# Modelling replacements in a minibinder against a Bacillus DUF1878 protein

The target is a DUF1878 domain-containing protein from Bacillus: MENMELEDRLALIEFRQQLLFENTEFSRFLFETKVTKEQLDRIFDLMDALSEEIREEKLITHSSYEQQIYEIVPAKRGNYHFAESISRILHEGRRWPEVFEHVYGSMEKFKSYLNKK

The starting design is a 71-residue minibinder: SPEEELAEQLYEEIKEAIENMDIEEEIRQEYLDKLESGEHSVKEYKEILKVINRQDSEEKEFREALLKALQ

Backbone model:
Amino acid sequence: MENMELEDRLALIEFRQQLLFENTEFSRFLFETKVTKEQLDRIFDLMDALSEEIREEKLITHSSYEQQIYEIVPAKRGNYHFAESISRILHEGRRWPEVFEHVYGSMEKFKSYLNKK
Amino acid sequence: SPEEELAEQLYEEIKEAIENMDIEEEIRQEYLDKLESGEHSVKEYKEILKVINRQDSEEKEFREALLKALQ
């Protein structure tokens, strides 16, 4: 019991050290918001699933996307900026770019950011 | 067929991703050559995209993972 908690804390510290070493916009975001490795893996699984749904021409609303993020990172429930930032920063790095475009691309505040047609 | 249409879509997504990578042109052409030289299933194309989208690590580790997936 106690050994599992210590091992979990050590894994978290090692992951956070890796994030600092990588020093990308995304890795800094994960560090600052205290996302764990397990949560990150689940976020990536979600991104893959959303990408497939988009290819199947399914509608994914920002509300639906945000709720799925909150289920992965419950400490951020209701924090729509957190969920939005994940997809936006991944889009800036050209990773799952279709997710942010599909989920947020119709919002007026993001049109100039996305659209260089 | 639906599977052929999906494979074509995935191929184009992978090709576009490689074309937009910030890498030397010799390396880009190597990846494009491997993508075009093999017959890849839908499952294999999805693995390649997974590597491309999940890799936020050093260039060497990413390159090894991508070349393995393209194989």

The site on the target combines acidic helix residues, including Asp45, Asp48 and Glu98, with aromatic Phe44 and basic Arg55. A target loop adds Arg94, Arg95 and Trp96. The binder meets this surface with its first and third helices.

All structures and binding changes here are computed, and none has been checked by experiment. Each variant is made from, and compared with, the best design so far, called the working design.

## N20E

N20E sharply lowers this binder's predicted affinity. Asn20, in the binder's first helix, rests against target Arg94. Glutamate could in principle pair with that arginine, but the variant has no reliable modelled pose, so the loss goes unexplained. The starting design stays.

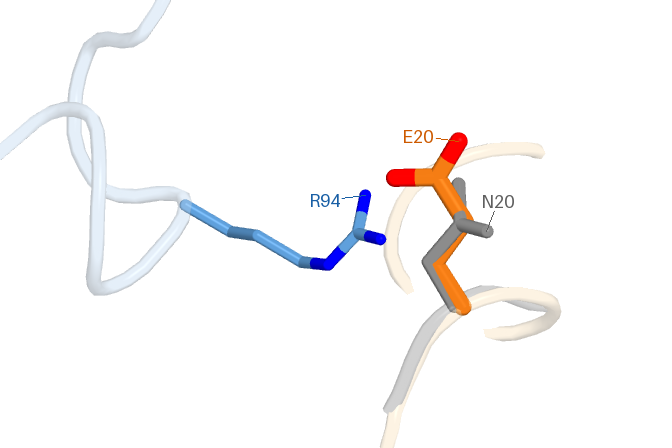
N20E overlaid on the earlier pose beside target Arg94, with the old side chain gray, the new one orange and target residues blue. Here and below, any dashes link polar atoms that lie close in one sampled model; some don't hold up in repeat predictions, and the text doesn't count them.

## R54Y and Q55T

Versus the working design, R54Y with Q55T is predicted to bind far worse. Arg54, in the binder's third helix, forms salt bridges with target Asp45 and Asp48, lies against Phe44 and Trp96, and hydrogen bonds to the Phe44 backbone. Binder Gln55 only grazes target Arg95.

Tyrosine cannot supply those salt bridges, a plausible cause, although the replacements come together and the new pose is uncertain. Neither is kept.

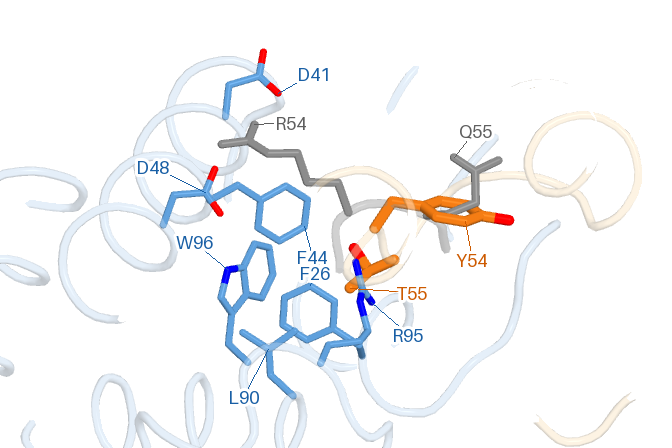
R54Y and Q55T overlaid on the earlier pose, with target Phe44, Asp48, Arg95 and Trp96.

## E13N and K46A

The modelled complex bearing E13N and K46A is likely much looser. Binder Glu13, in the first helix, pairs with target Arg55, while binder Lys46, in the third, pairs with target Glu52. Neutral side chains give up both salt bridges, which may be why no convincing pose emerges. Both replacements are dropped.

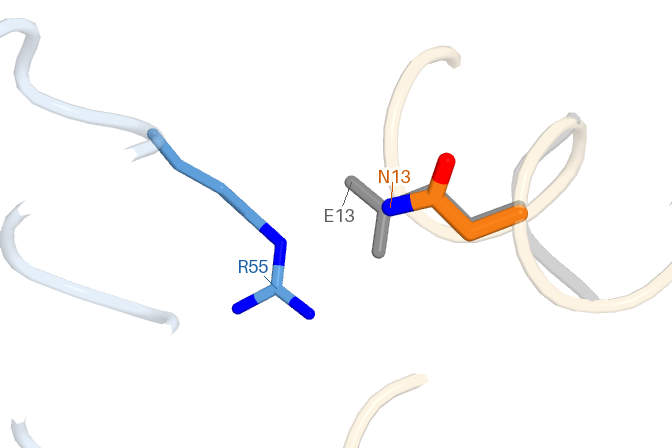
E13N overlaid on the earlier pose beside target Arg55.

## N53T and D56Q

Together, N53T and D56Q cause a large fall in predicted affinity. Asn53, in the binder's third helix, nestles against target Arg95 and Trp96 and hydrogen bonds to both. Binder Asp56, in a loop, has no lasting contact.

Threonine branches close to the backbone and may fit the target loop poorly, but without a dependable pose the blame is uncertain. The working design stands.

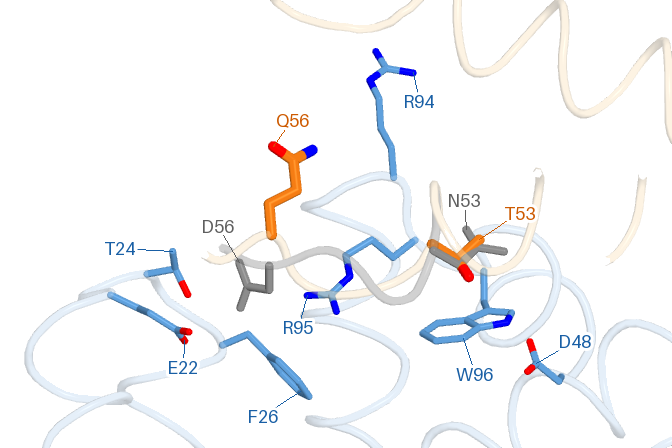
N53T and D56Q overlaid on the earlier pose, with target Glu22, Arg95 and Trp96.

## N53R

Compared with the working design, N53R is expected to bind better. Binder Arg53 retains the backbone hydrogen bond to target Arg95 and the packing against Trp96. It loses the bond to the target's Trp96 backbone but reaches Ser51 with a hydrogen bond and Glu98 with a salt bridge.

These gains appear to outweigh having target Arg55, another positive charge, nearby. N53R is carried forward.

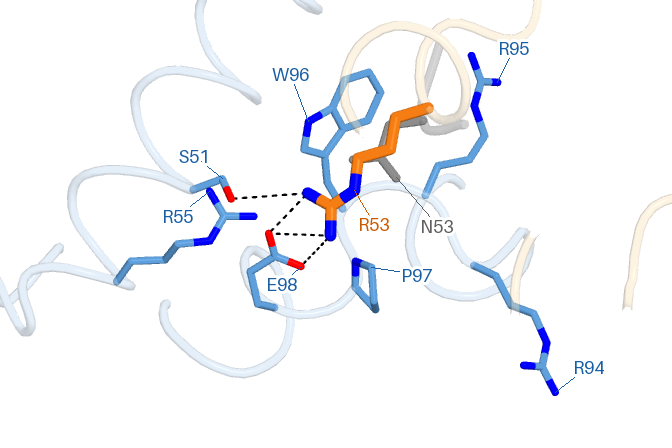
N53R among target Ser51, Arg55, Arg95, Trp96 and Glu98.

## M21L, L49K, R53H and Q55M

With M21L, L49K, R53H and Q55M, the complex is predicted to be looser. Binder His53 hydrogen bonds to target Trp96 but gives up the links to Ser51 and Glu98. Binder Lys49, in the third helix, puts a positive charge near target Arg55, and the pose shifts.

Either change could hurt, while the binder's loop positions 21 and 55 have little or no contact before or after. The working design keeps Arg53 and takes none of the four.

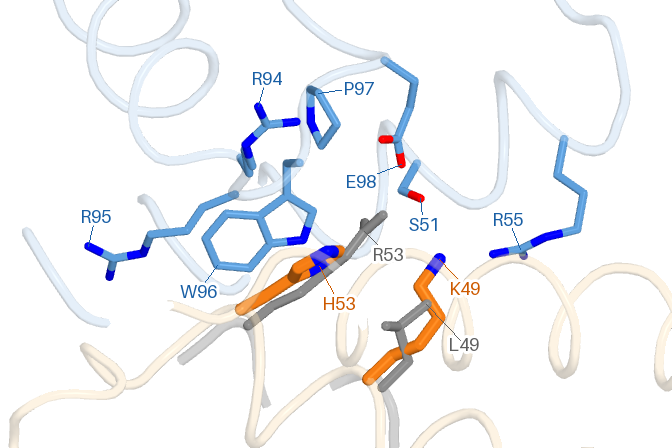
R53H and L49K with target Ser51, Arg55, Trp96 and Glu98.

## L6I and E16V

L6I and E16V leave predicted affinity about where it was. In the binder's first helix, position 6 loses a faint touch on target Arg55, and position 16 loses a salt bridge with target Arg94. That bridge seems to contribute little, as is common for charge pairs exposed to water. Neither replacement is adopted.

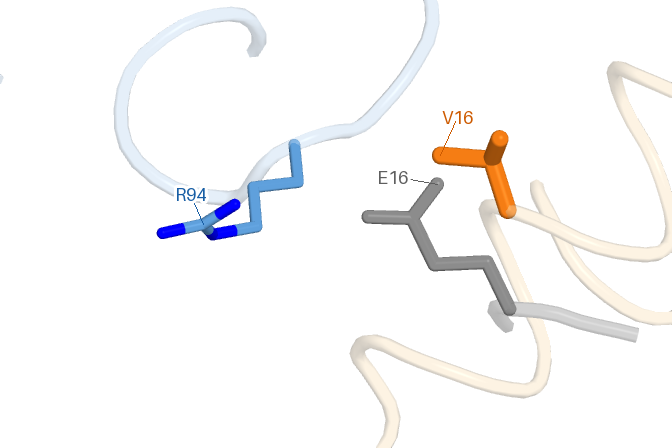
E16V beside target Arg94.

## Y31M and L49K

Against the working design, Y31M with L49K binds far worse in the prediction. Binder Leu49 only brushes target Arg55, and lysine again brings like charges together. A new salt bridge between binder Asp56 and target Arg95 does not rescue the variant.

Repulsion is one possible cause. Another is that losing Tyr31, which has no steady target contact, unsettles the binder's second helix. Both replacements are discarded.

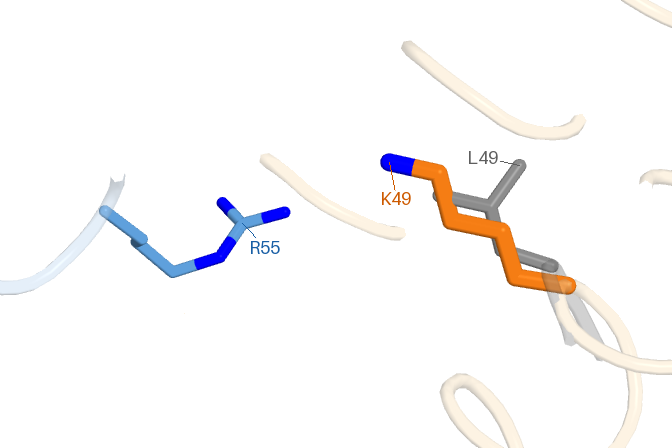
L49K beside target Arg55.

## S57P

The computed complex bearing S57P is likely about as tight as before. Ser57, in a binder loop, hydrogen bonds to target Glu22, and proline loses that contact. The bond may be dispensable, or a stiffer loop may offset its loss. Serine stays.

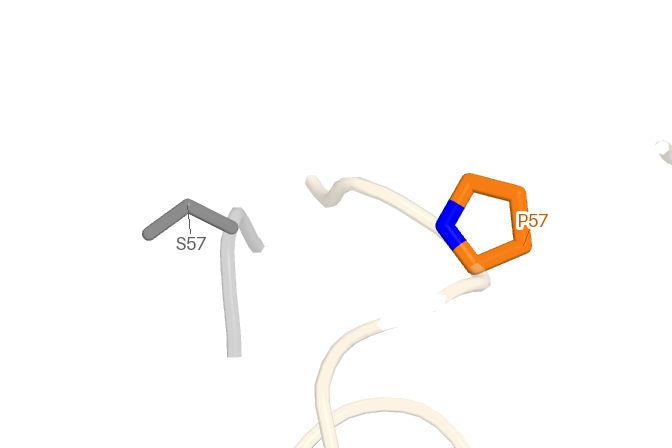
S57P, with the old binder overlaid on the new pose.

## R53N and K60P

R53N and K60P together raise predicted affinity. Binder position 53 returns to asparagine, trading its links to target Ser51 and Glu98 for the hydrogen bond to the Trp96 backbone. The pose shifts, and binder Gln9 settles against target Arg55.

This variant becomes the working design. It differs from the start only by K60P, which points to proline as the source of the gain over that design. Binder position 60 makes no steady target contact with either side chain, so the benefit may come from restraining its loop.

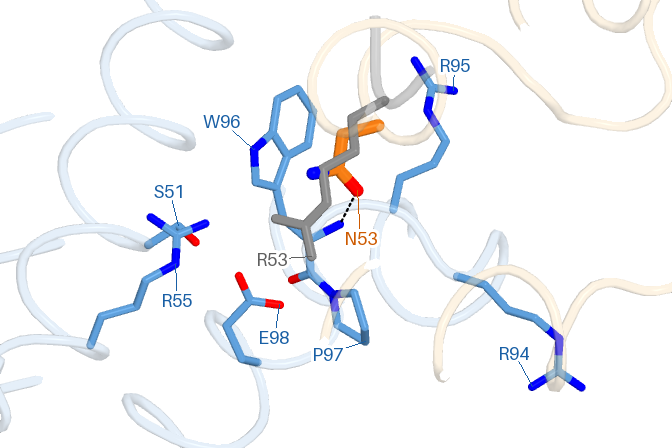
R53N among target Ser51, Arg55, Arg95, Trp96 and Glu98.

## E13P, K50S, N53D and Q55M

Relative to the working design, the variant with E13P, K50S, N53D and Q55M is expected to bind far worse. Binder Pro13 cannot form the salt bridge with target Arg55 and may distort the first helix. Binder Asp53 lacks the amide that can donate a hydrogen bond to the target's Trp96 backbone.

Binder Lys50 and Gln55 have only glancing contacts to lose. No trustworthy pose helps separate these effects, and the set is rejected.

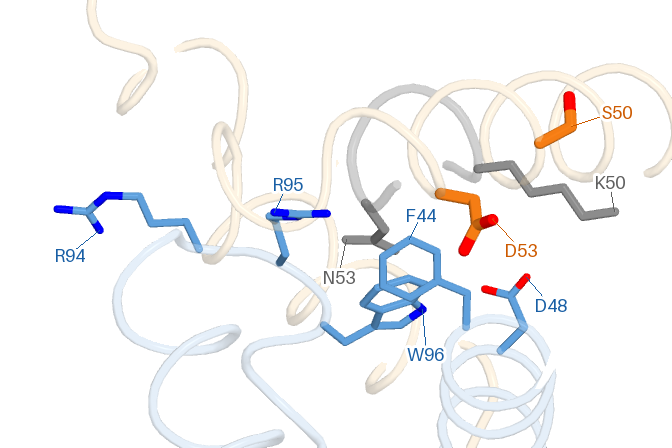
N53D and K50S overlaid on the earlier pose, with target Asp48, Arg95 and Trp96.

## N53A

With N53A alone, the modelled complex is likely much looser, and its arrangement is uncertain. Alanine's methyl group cannot hydrogen bond to the target's Trp96 backbone and offers little surface to its ring. This isolated replacement suggests that the side chain at binder position 53 matters greatly. Asparagine is retained.

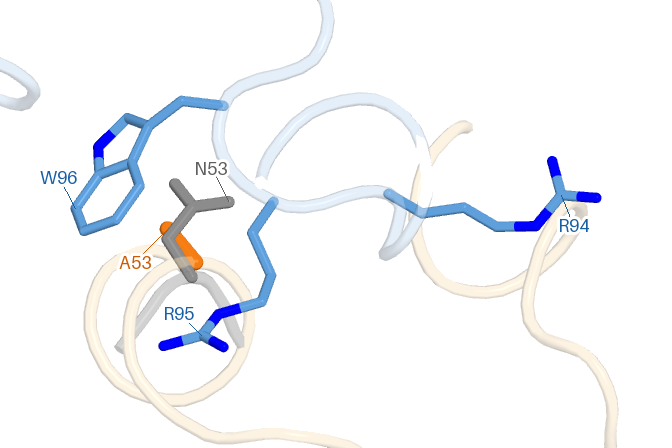
N53A overlaid on the earlier pose, with target Arg94, Arg95 and Trp96.

## L10M and N53M

L10M and N53M cut predicted affinity steeply and leave no clear pose. Binder Leu10, in the first helix, leans on target Arg55, and methionine may fit there differently. At binder position 53, methionine offers bulk without a side-chain hydrogen bond donor. Size alone may therefore be insufficient beside target Trp96, though L10M could share the blame. Neither is kept.

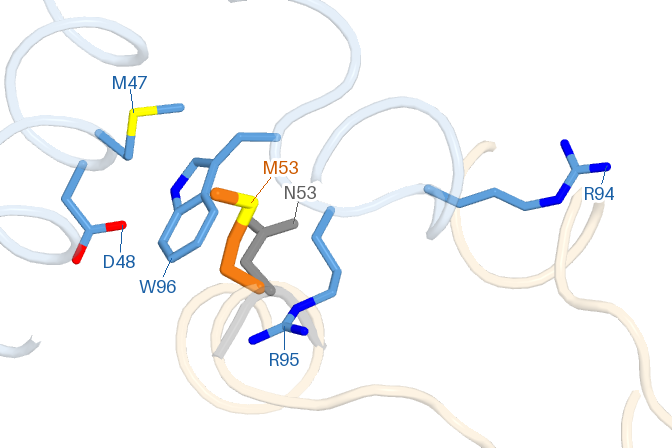
N53M overlaid on the earlier pose, with target Met47, Asp48, Arg95 and Trp96.

## N20E with Pro60 in place

Versus the current working design, N20E is predicted to bind about equally well. Binder position 20 still rests on target Arg94, exchanging a backbone hydrogen bond for a salt bridge in what looks like an even trade. It is not adopted here.

The same replacement fares far worse in the starting design, which lacks only Pro60, so an outcome can depend on a distant part of the sequence.

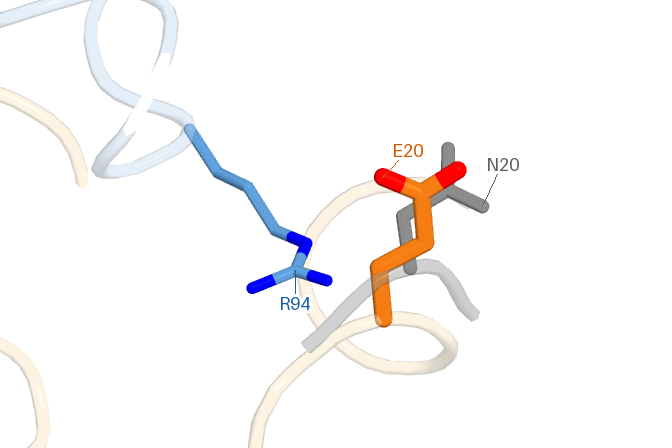
N20E beside target Arg94.

## E13Q, N20E, S37N and Q55M

The complex bearing E13Q, N20E, S37N and Q55M is predicted to be tighter. Binder Glu13 attracts target Arg55 but sits near the negative charge of target Glu98. Neutral Gln13 hydrogen bonds to both, plausibly relieving that repulsion.

Binder Glu20 keeps the backbone hydrogen bond to target Arg94, binder Met55 skims target Arg95, and position 37 in the binder's second helix still has no steady contact. E13Q offers the clearest explanation, but no variant isolates it. All four enter the working design.

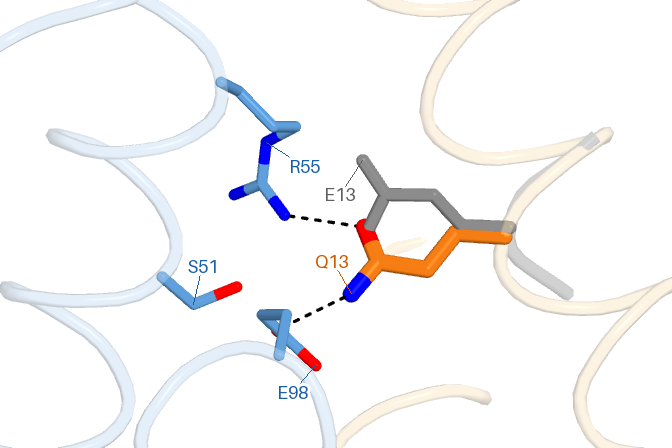
E13Q with target Ser51, Arg55 and Glu98.

## E20K, N53H, D56S and E59G

E20K, N53H, D56S and E59G greatly reduce predicted affinity. Binder Lys20 loses the backbone hydrogen bond to target Arg94, perhaps because both are positive. The other contacts look benign: binder His53 keeps its hold on target Arg95 and Trp96, binder Ser56 bonds to target Glu22, and binder Gly59 removes a like charge near that same glutamate.

The contacts hardly explain so large a loss, although glycine might loosen the binder's loop. None of the four is retained.

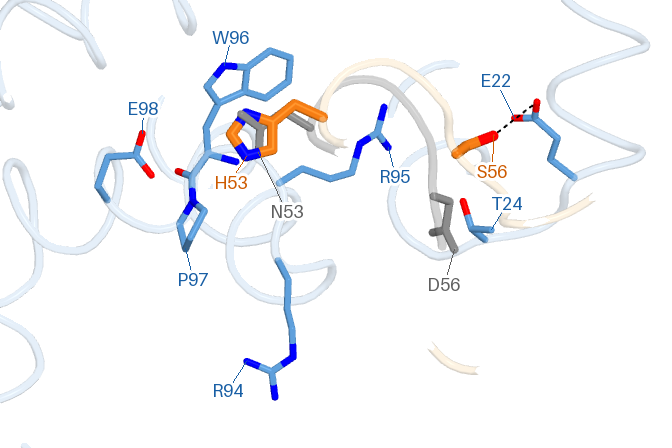
N53H and D56S with target Glu22, Arg95 and Trp96.

## Q9K and V51I

Next to the working design, Q9K with V51I is expected to bind about as well. In the binder's first helix, Gln9 scarcely reaches target Arg55, whereas Lys9 hydrogen bonds to its backbone. Binder position 51, in the third helix, has no stable contact either way. The added bond brings no evident benefit, and the working design is unchanged.

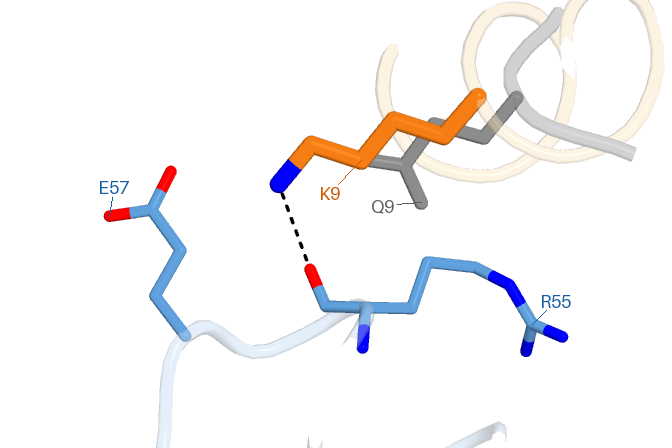
Q9K with target Arg55 and Glu57.

## The final design

The best design overall carries E13Q, N20E, S37N, Q55M and K60P: SPEEELAEQLYEQIKEAIEEMDIEEEIRQEYLDKLENGEHSVKEYKEILKVINRMDSEEPEFREALLKALQ

It is predicted to bind far better than the start, and its interface is modelled with confidence.

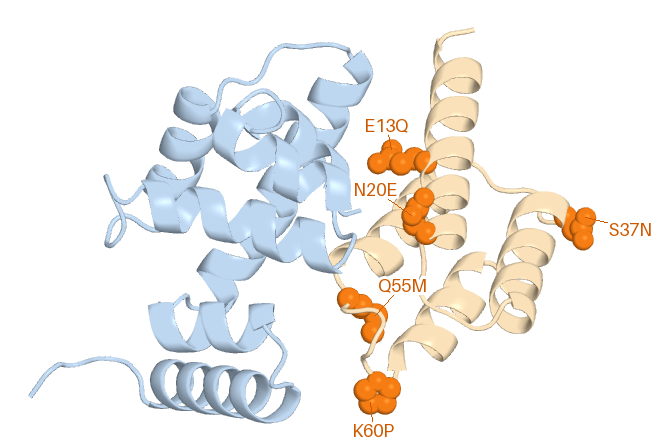
The final complex, with the target pale blue, the binder pale orange and side chains that differ from the start as orange spheres.

## What this target wants from a binder

The predictions favor an anchor at the end of the binder's third helix. Arginine at position 54 meets target Asp45 and Asp48 while lying against Phe44 and Trp96. Binder position 53 does best with a side chain that both packs and donates hydrogen bonds, here asparagine or arginine. Alanine fares badly there, as do threonine, aspartate, methionine and histidine, though those four appear only alongside other replacements.

Along the binder's first helix, the favored arrangement has Leu10 against target Arg55, a neutral amide at 13 between target Arg55 and Glu98, and a backbone hydrogen bond from position 20 to target Arg94. Proline at binder position 60 appears to help indirectly.

The predictions argue against giving up binder Arg54 or putting proline in the first helix. They also disfavor lysine at binder positions 20 and 49, near the target's arginines. These cautions all come from combined replacements, so each is tentative.